# Shaping a nanobody against a bacterial Fido domain-containing protein

A helical surface that mixes charged, polar and hydrophobic side chains poses an awkward chemical problem. A binder gains by covering the greasy parts, but pays for any polar group it strips of water and leaves without a partner. Here the surface belonged to a bacterial Fido domain-containing protein, and the binder was a nanobody, a single antibody domain with three variable loops, CDR1 to CDR3.

Target sequence: MKYMTAEQVLFIHARIIDESGGAHGVREVGLLKSAIGRPQATFDKRDLYHDVWHKAAALMESLIGNRPFIDGNKRTSLASAALFLRRNGFRLNSEQQGIESFTLDMALKKISIEDAAAWLKQQAVRSE

Starting nanobody: EVQLVESGGGLVQAGGSLRLSCVASGITISDDTLAWYRQPPGNERDWVATIEGSSTKYADSVKGRFTVSRDNAKNTLYLQMNSLEPEDTATYYCWDLEENIWGQGTLVTVSS

Predicted structure:
Amino acid sequence: MKYMTAEQVLFIHARIIDESGGAHGVREVGLLKSAIGRPQATFDKRDLYHDVWHKAAALMESLIGNRPFIDGNKRTSLASAALFLRRNGFRLNSEQQGIESFTLDMALKKISIEDAAAWLKQQAVRSE
Amino acid sequence: EVQLVESGGGLVQAGGSLRLSCVASGITISDDTLAWYRQPPGNERDWVATIEGSSTKYADSVKGRFTVSRDNAKNTLYLQMNSLEPEDTATYYCWDLEENIWGQGTLVTVSS
Repeated sequence: MKYMTAEQVLFIHARIIDESGGAHGVREVGLLKSAIGRPQATFDKRDLYHDVWHKAAALMESLIGNRPFIDGNKRTSLASAALFLRRNGFRLNSEQQGIESFTLDMALKKISIEDAAAWLKQQAVRSE
Repeated sequence: EVQLVESGGGLVQAGGSLRLSCVASGITISDDTLAWYRQPPGNERDWVATIEGSSTKYADSVKGRFTVSRDNAKNTLYLQMNSLEPEDTATYYCWDLEENIWGQGTLVTVSS
């Protein structure tokens, strides 16, 4: 399993702000590190998030919920999960139909991590 | 063993030009997002330029002077640096976003 790093997420965030507007900056570094680490969380020596889909969903939820950046937390969460999936052999097109409402539903807590994992699994394709 | 190797650095007078190369091995960079960073002596690493597909972006301090490009057949990233200034003095690094791999760096010194 290849996990995201702070450097990758910071780069993604800066790119998103440059393209879409908003303020640059990290609101709280500890919240960023916590969100990035969430997919690796364990309890009783077992992964809390047991596959690539649950790990991607956990990454998104944690970036959205922790709000480590001044702006662009939702957009950064989606792009970070897409790169996480790509690093692990799956492709999620950021222009995919329904992806905006999926991301918003996660931000509004209208769907669970289980539902988010199922949606990501359904929409992703194996990388060529 | 995945590697990025920068070359083309050196000493140049202000107003001069250099072309940096970053050759990749162990990976194919054709679909990746690639970036140049630089680290001035005694300072933090600063973003310089990014290329993703045909899209390019530049830090304000280098716009109009630097051009990033890619030759996928040679698996090589380039940085053309024109109108160099002393503040461009730094070690220049290439970076692959998707692989999270850095090169070893190439030193550029711009004298007045």

All structures and effects described here were computed, and none was measured. Residues are numbered sequentially along each chain, without an antibody numbering scheme. Each candidate carried one mutation in the nanobody and was compared with the current lead, the best design up to that point. The starting sequence, which had no reliably predicted binding pose, was the first lead.

## 1. Lys57Leu

The first candidate replaced a charged CDR2 lysine, which had no assignable contacts, with a hydrophobic leucine. Predicted binding held roughly steady. The variant also lacked a dependable pose, so there were no contacts to interpret, and the starting sequence remained the lead.

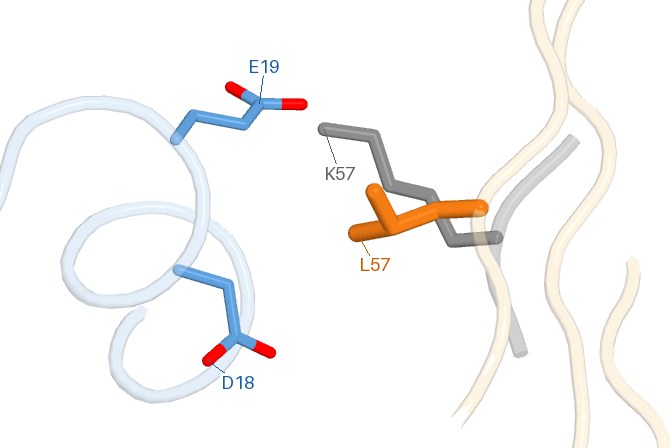
Lys57Leu with the target's Asp18 and Glu19; in the close-ups, the old side chain is gray, the new one orange and target residues blue. Each close-up shows one of several predicted models, with close polar atoms joined by dashes; only those that persist from model to model count as bonds in the text.

## 2. Glu98Phe

Glu98 in CDR3, likewise without known partners, became an aromatic phenylalanine. This variant was the stronger predicted binder and became the current lead.

A credible pose now emerged. Phe98 lay against the target's Arg86 and Arg87, while its backbone formed hydrogen bonds with the target's Gln8 and Arg87. An acid might look like the natural partner for arginine, but arginine also offers a hydrocarbon stem and a flat guanidinium group, and the ring probably benefited from these surfaces.

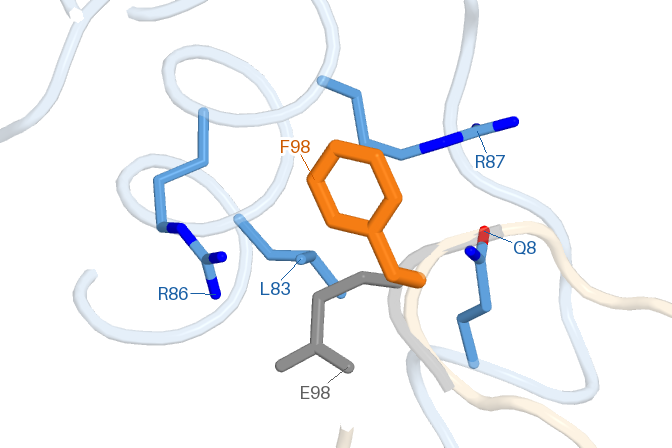
Glu98Phe with the target's Gln8, Leu83, Arg86 and Arg87.

## 3. Asn100Asp

Asn100 in CDR3 hydrogen-bonded to the target's Thr5 and rested against both Thr5 and Gln8. Changing it to aspartate, similar in shape but negatively charged, appeared favorable to binding in the model, and the mutation was carried forward.

Asp100 kept the same contacts, while elsewhere a salt bridge between the nanobody's Lys57 and the target's Glu19 disappeared. The contacts alone did not explain the gain, although a carboxylate may have accepted the threonine's hydrogen bond more strongly than an amide.

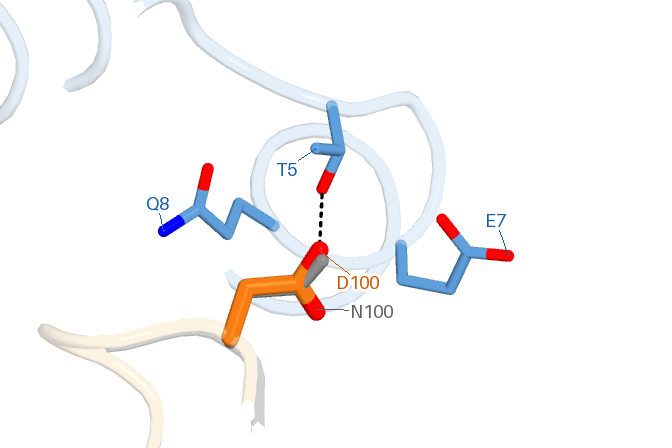
Asn100Asp with the target's Thr5, Glu7 and Gln8.

## 4. Thr33Val

Thr33 in CDR1 sat against the target's Phe11, and valine exchanged its hydroxyl for a methyl group. The mutation shifted predicted binding unfavorably and was dropped. Val33 still touched Phe11, so no lost contact accounted for the decline. The hydroxyl may have mattered within the nanobody or in its dealings with water.

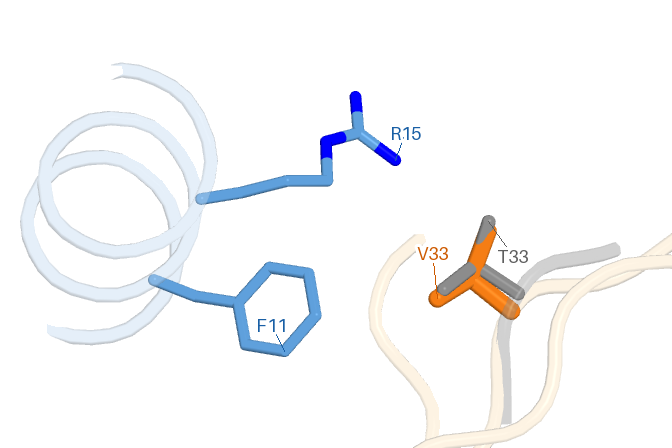
Thr33Val with the target's Phe11 and Arg15.

## 5. Phe98Tyr

In the current lead, Phe98 lay against the target's Leu83, Arg86 and Arg87, with backbone hydrogen bonds to Gln8 and Arg87. Predicted binding with tyrosine in its place worsened, and phenylalanine stayed.

Tyr98 preserved the packing and the bond to Arg87, and gained a hydrogen bond to the backbone of Arg86. However, the bond to Gln8 was gone. Accommodating the hydroxyl may have nudged the loop, trading a useful interaction for a poorer one.

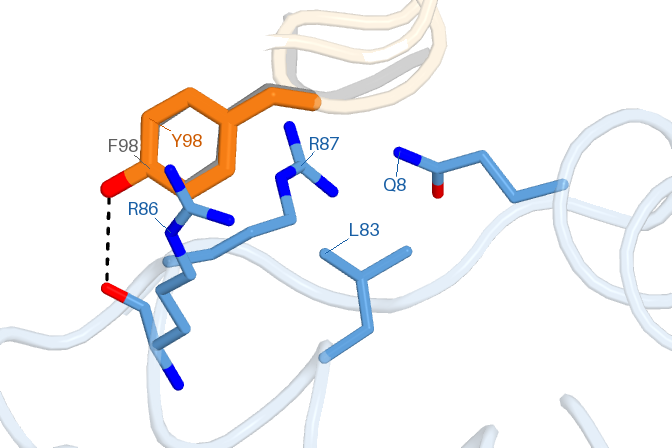
Phe98Tyr with the target's Gln8, Leu83, Arg86 and Arg87.

## 6. Leu97Trp

Leu97 in CDR3 nestled among the target's Gln8, Phe11 and Leu83, and its backbone hydrogen-bonded to Gln8. When tryptophan was tried here, modelled binding dropped sharply, and the lead was unchanged. The variant could no longer be placed reliably on the target, probably because the rigid double ring was too large for the space that leucine filled.

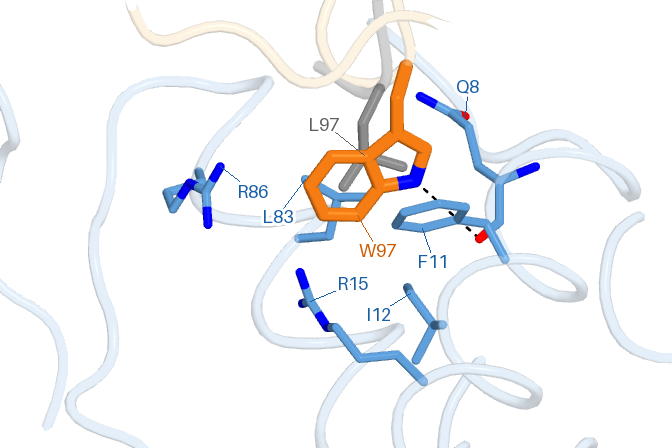
Leu97Trp with the target's Gln8, Phe11, Ile12, Arg15, Leu83 and Arg86.

## 7. Leu97Arg

The next candidate put arginine at the same position, where leucine touched the target's Gln8, Phe11 and Leu83. It was by far the weaker predicted binder and was set aside. Again no trustworthy pose was found. A long, charged side chain would likely have had to shed water among these uncharged neighbors, with little in return.

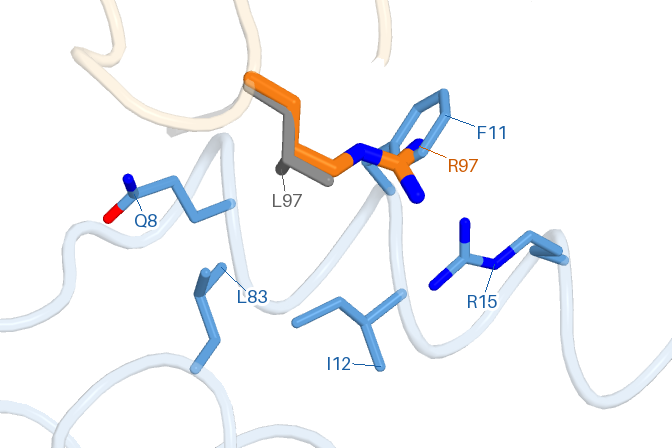
Leu97Arg, laid onto the earlier design's pose, with the target's Gln8, Phe11, Ile12, Arg15 and Leu83.

## 8. Asp100Gln

Asp100, hydrogen-bonded to the target's Thr5 and touching Gln8, was changed to the longer, neutral glutamine. The mutation seemed highly unfavorable to predicted binding, so aspartate stayed. The pose became uncertain. Since neutral asparagine had supported a pose here, the lost charge was probably not the whole cause, and the extra methylene may have carried the amide past Thr5.

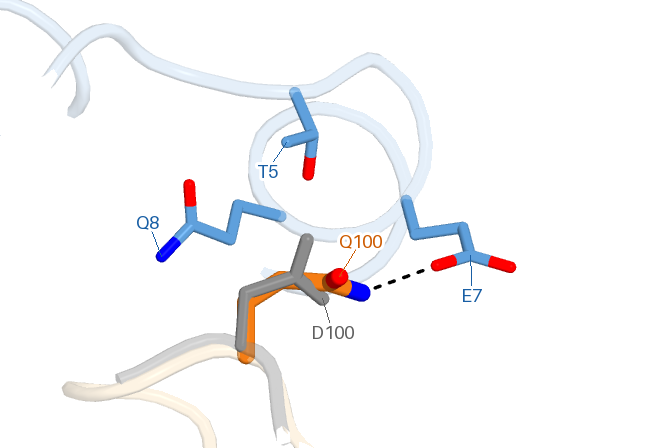
Asp100Gln with the target's Thr5, Glu7 and Gln8.

## 9. Glu52Leu

Glu52 in CDR2 formed a salt bridge with the target's Arg15. Replacing it with leucine left predicted binding about where it was, and the current lead was retained. Leu52 made no consistent contact with the target. The salt bridge apparently contributed little, as often happens when water competes for both charges.

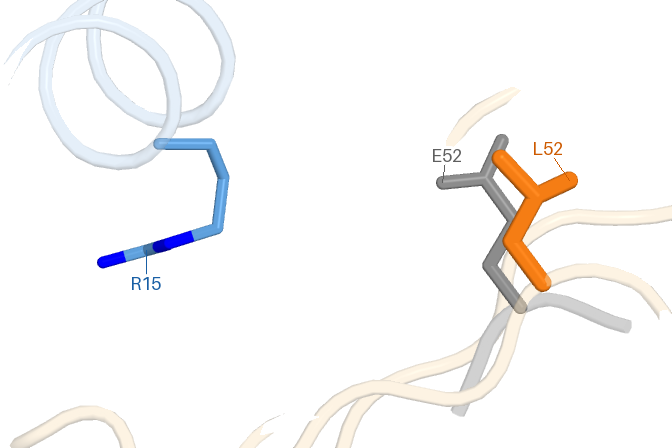
Glu52Leu with the target's Arg15.

## 10. Trp95His

Trp95 in CDR3 spread across the target's Glu7, Gln8 and Phe11. With the smaller, more polar histidine, computed binding worsened greatly, and the candidate was rejected. No dependable pose remained, which suggested that a single small ring could not replace the broad surface that tryptophan laid on the helix.

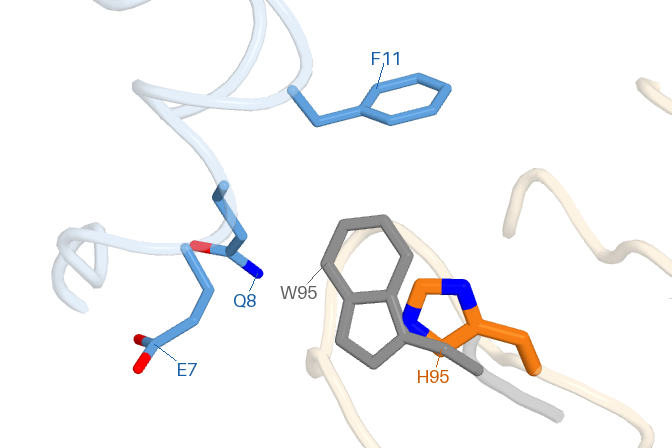
Trp95His with the target's Glu7, Gln8 and Phe11.

## 11. Leu97Val

This candidate shortened Leu97, which reached the target's Gln8, Phe11 and Leu83, to valine. Binding fell steeply in the model, and leucine was kept.

Val97 retained the backbone hydrogen bond to Gln8 but packed only against Phe11. Its neighbors suffered too: the nanobody's Phe98 lost its packing on the target's Arg86 and Arg87, and Asp100 lost its hydrogen bond to Thr5. Leucine's particular shape seemed to seat the whole loop, which hydrophobicity alone could not do.

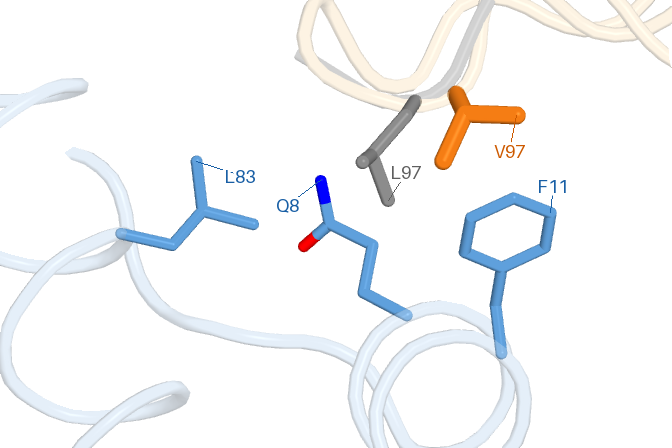
Leu97Val with the target's Gln8, Phe11 and Leu83.

## 12. Glu99Gln

Glu99 in CDR3 formed a salt bridge with the target's Lys2. A variant was built with glutamine, which has nearly the same shape but no charge. It was a much weaker predicted binder and was not kept.

Gln99 only grazed the target's Lys2 and Arg87, pointing to charge as the important property. The contrast with the nanobody's Glu52 showed that two salt bridges in one model can differ greatly in apparent value.

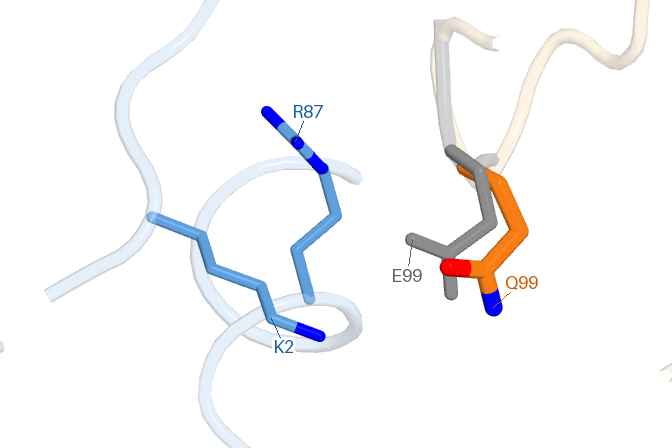
Glu99Gln with the target's Lys2 and Arg87.

## 13. Glu99Arg

Here the same glutamate, paired with the target's Lys2, became a positively charged arginine. The reversal appeared strongly unfavorable to modelled binding, and Glu99 stayed. Arg99 merely brushed the target's Gln8 and Arg87. Repulsion may have contributed, but losing the salt bridge was the feature it shared with glutamine.

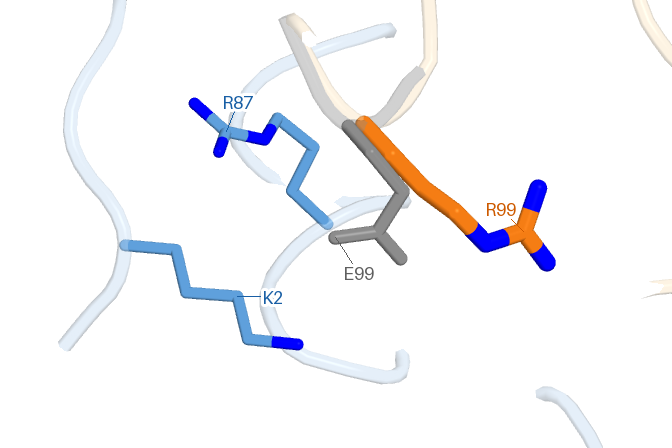
Glu99Arg with the target's Lys2 and Arg87.

## 14. Thr50Ser

Thr50 in CDR2 touched the target's Phe11, and serine removed one methyl group while keeping the hydroxyl. The mutation shifted predicted binding favorably by a large margin, making this candidate the current lead.

Ser50 still touched Phe11, and the nanobody's framework residue Trp47 now packed against that ring as well. The methyl group had plausibly been in the way, so trimming one side chain let a larger neighbor engage the target.

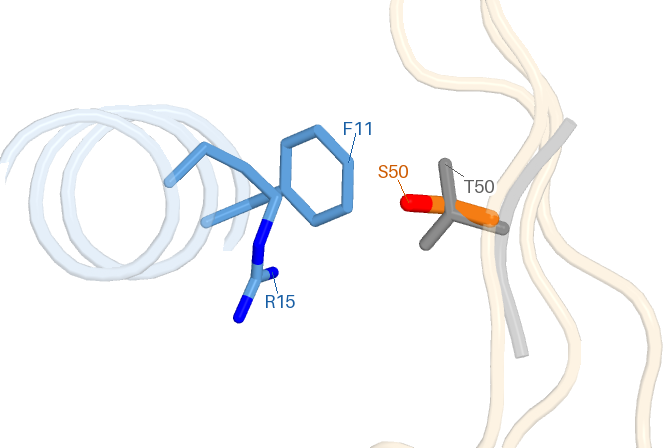
Thr50Ser with the target's Phe11 and Arg15.

## 15. Phe98Tyr with Ser50 in place

Tyrosine was tried at position 98 in the new lead, where phenylalanine lay on the target's Arg86 and Arg87 and made backbone hydrogen bonds to Gln8 and Arg87. Predicted binding worsened, and Phe98 was retained.

Tyr98 touched the target's Leu83 and Arg86, hydrogen-bonded to Arg86 and kept the backbone bond to Arg87, but no longer packed on Arg87. The Gln8 bond vanished in both tyrosine candidates, making its loss a plausible common cause.

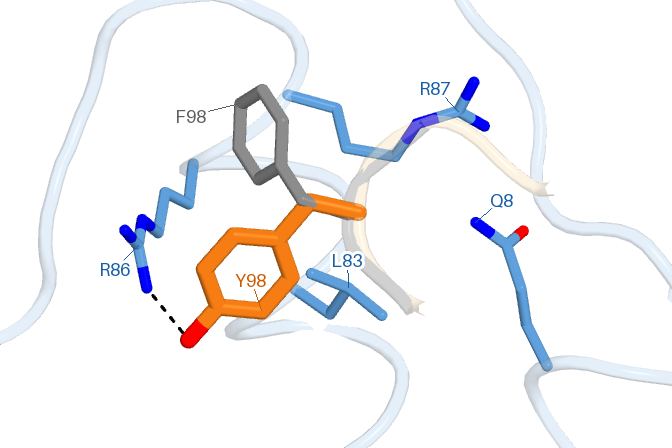
Phe98Tyr in the Ser50 design, with the target's Gln8, Leu83, Arg86 and Arg87.

## 16. Leu97Pro

Proline was substituted for Leu97, which packed among the target's Gln8, Phe11 and Leu83 and bonded to Gln8 through its backbone. Modelled binding dropped heavily, and the lead stood. No convincing pose was found. Proline lacks leucine's reach, has no backbone NH and restricts the chain, and any of these could have unseated the loop.

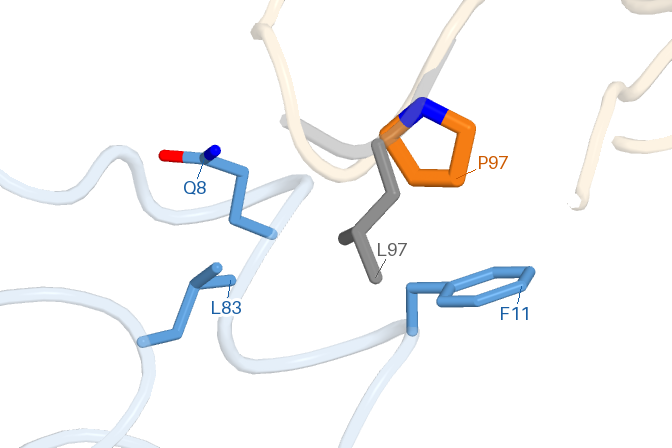
Leu97Pro with the target's Gln8, Phe11 and Leu83.

## 17. Phe98Asn

This variant exchanged Phe98, whose ring covered the target's Arg86 and Arg87, for a small polar asparagine. It was much the weaker predicted binder and was discarded. Asn98 kept only the backbone hydrogen bond to Arg87, losing the packing and the bond to the target's Gln8. The ring had probably both supplied contact surface and held the backbone in position.

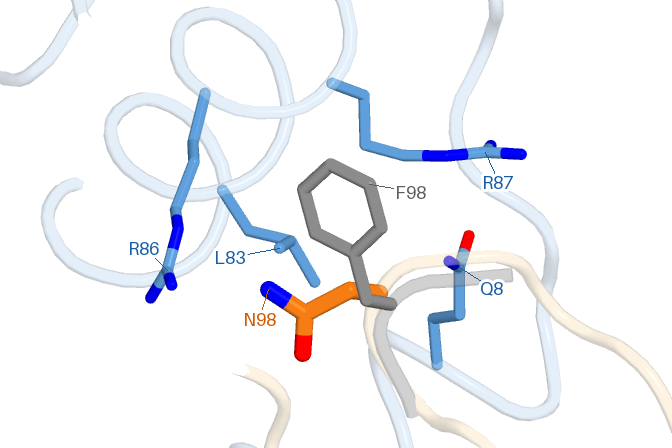
Phe98Asn with the target's Gln8, Leu83, Arg86 and Arg87.

## 18. Asp100Ile

Asp100, which touched the target's Thr5 and Gln8 and hydrogen-bonded to the former, became isoleucine. The mutation seemed very unfavorable to computed binding and was not adopted. The model could not settle on a pose. Isoleucine's side chain cannot form hydrogen bonds, so this result, like glutamine's, fitted a need for a short polar group.

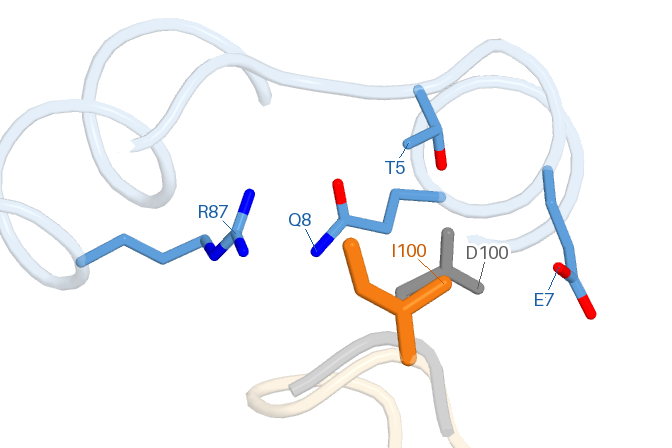
Asp100Ile with the target's Thr5, Glu7, Gln8 and Arg87.

## 19. Thr33Met

Thr33, resting against the target's Phe11, was replaced with the longer, flexible methionine. This shifted predicted binding unfavorably, and threonine stayed. Met33 still touched Phe11, so the contacts again offered no explanation. Both replacements here lacked a hydroxyl, which hinted that it had some role.

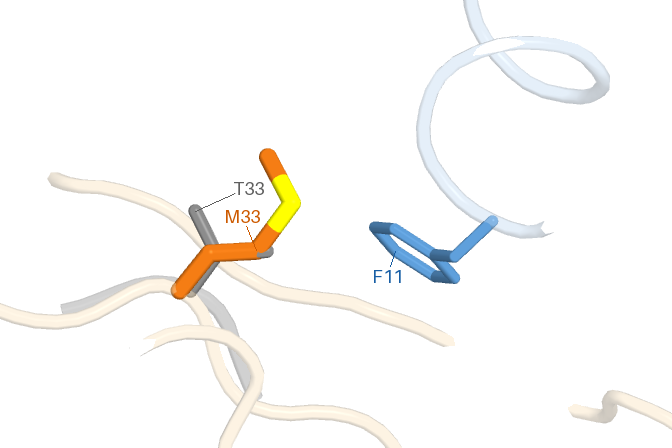
Thr33Met with the target's Phe11.

## The resulting design

The best design was the Thr50Ser candidate, which also carried Glu98Phe and Asn100Asp. Its predicted binding was far better than that of the starting sequence, and its interface was modelled with confidence.

Final nanobody: EVQLVESGGGLVQAGGSLRLSCVASGITISDDTLAWYRQPPGNERDWVASIEGSSTKYADSVKGRFTVSRDNAKNTLYLQMNSLEPEDTATYYCWDLFEDIWGQGTLVTVSS

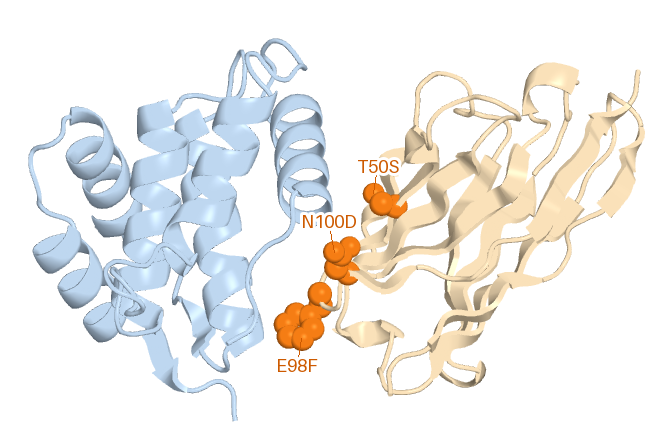
The whole final complex, with the target in pale blue, the nanobody in pale orange and the side chains that differ from the start as orange spheres.

## What this target wants from a binder

The predictions favored a close fit around the target's Phe11, which was surrounded by the nanobody's Thr33, Trp47, Ser50, Trp95 and Leu97. They preferred a small serine at 50, a broad tryptophan at 95 and threonine over more hydrophobic choices at 33. Two framework tryptophans extended the interface, with Trp47 also touching the target's Arg15 and Trp102 touching its Glu7, although neither was mutated.

CDR3 carried much of the modelled interface. Position 97 called for leucine, reaching the target's Gln8, Phe11 and Leu83. Position 98 did best with phenylalanine against the target's Arg86 and Arg87, and the backbone at both positions bonded to Gln8. Position 99 needed a negative charge for the target's Lys2, and position 100 a short hydrogen-bond acceptor, preferably aspartate, for its Thr5.

The predictions argued against a bulkier, shorter, charged or proline residue at 97, a hydroxyl on the ring or a small polar residue at 98, loss of the acid at 99, and a longer or nonpolar side chain at 100. Leucine at 52 or 57 brought no expected gain, though 57 was tested only before a reliable pose existed.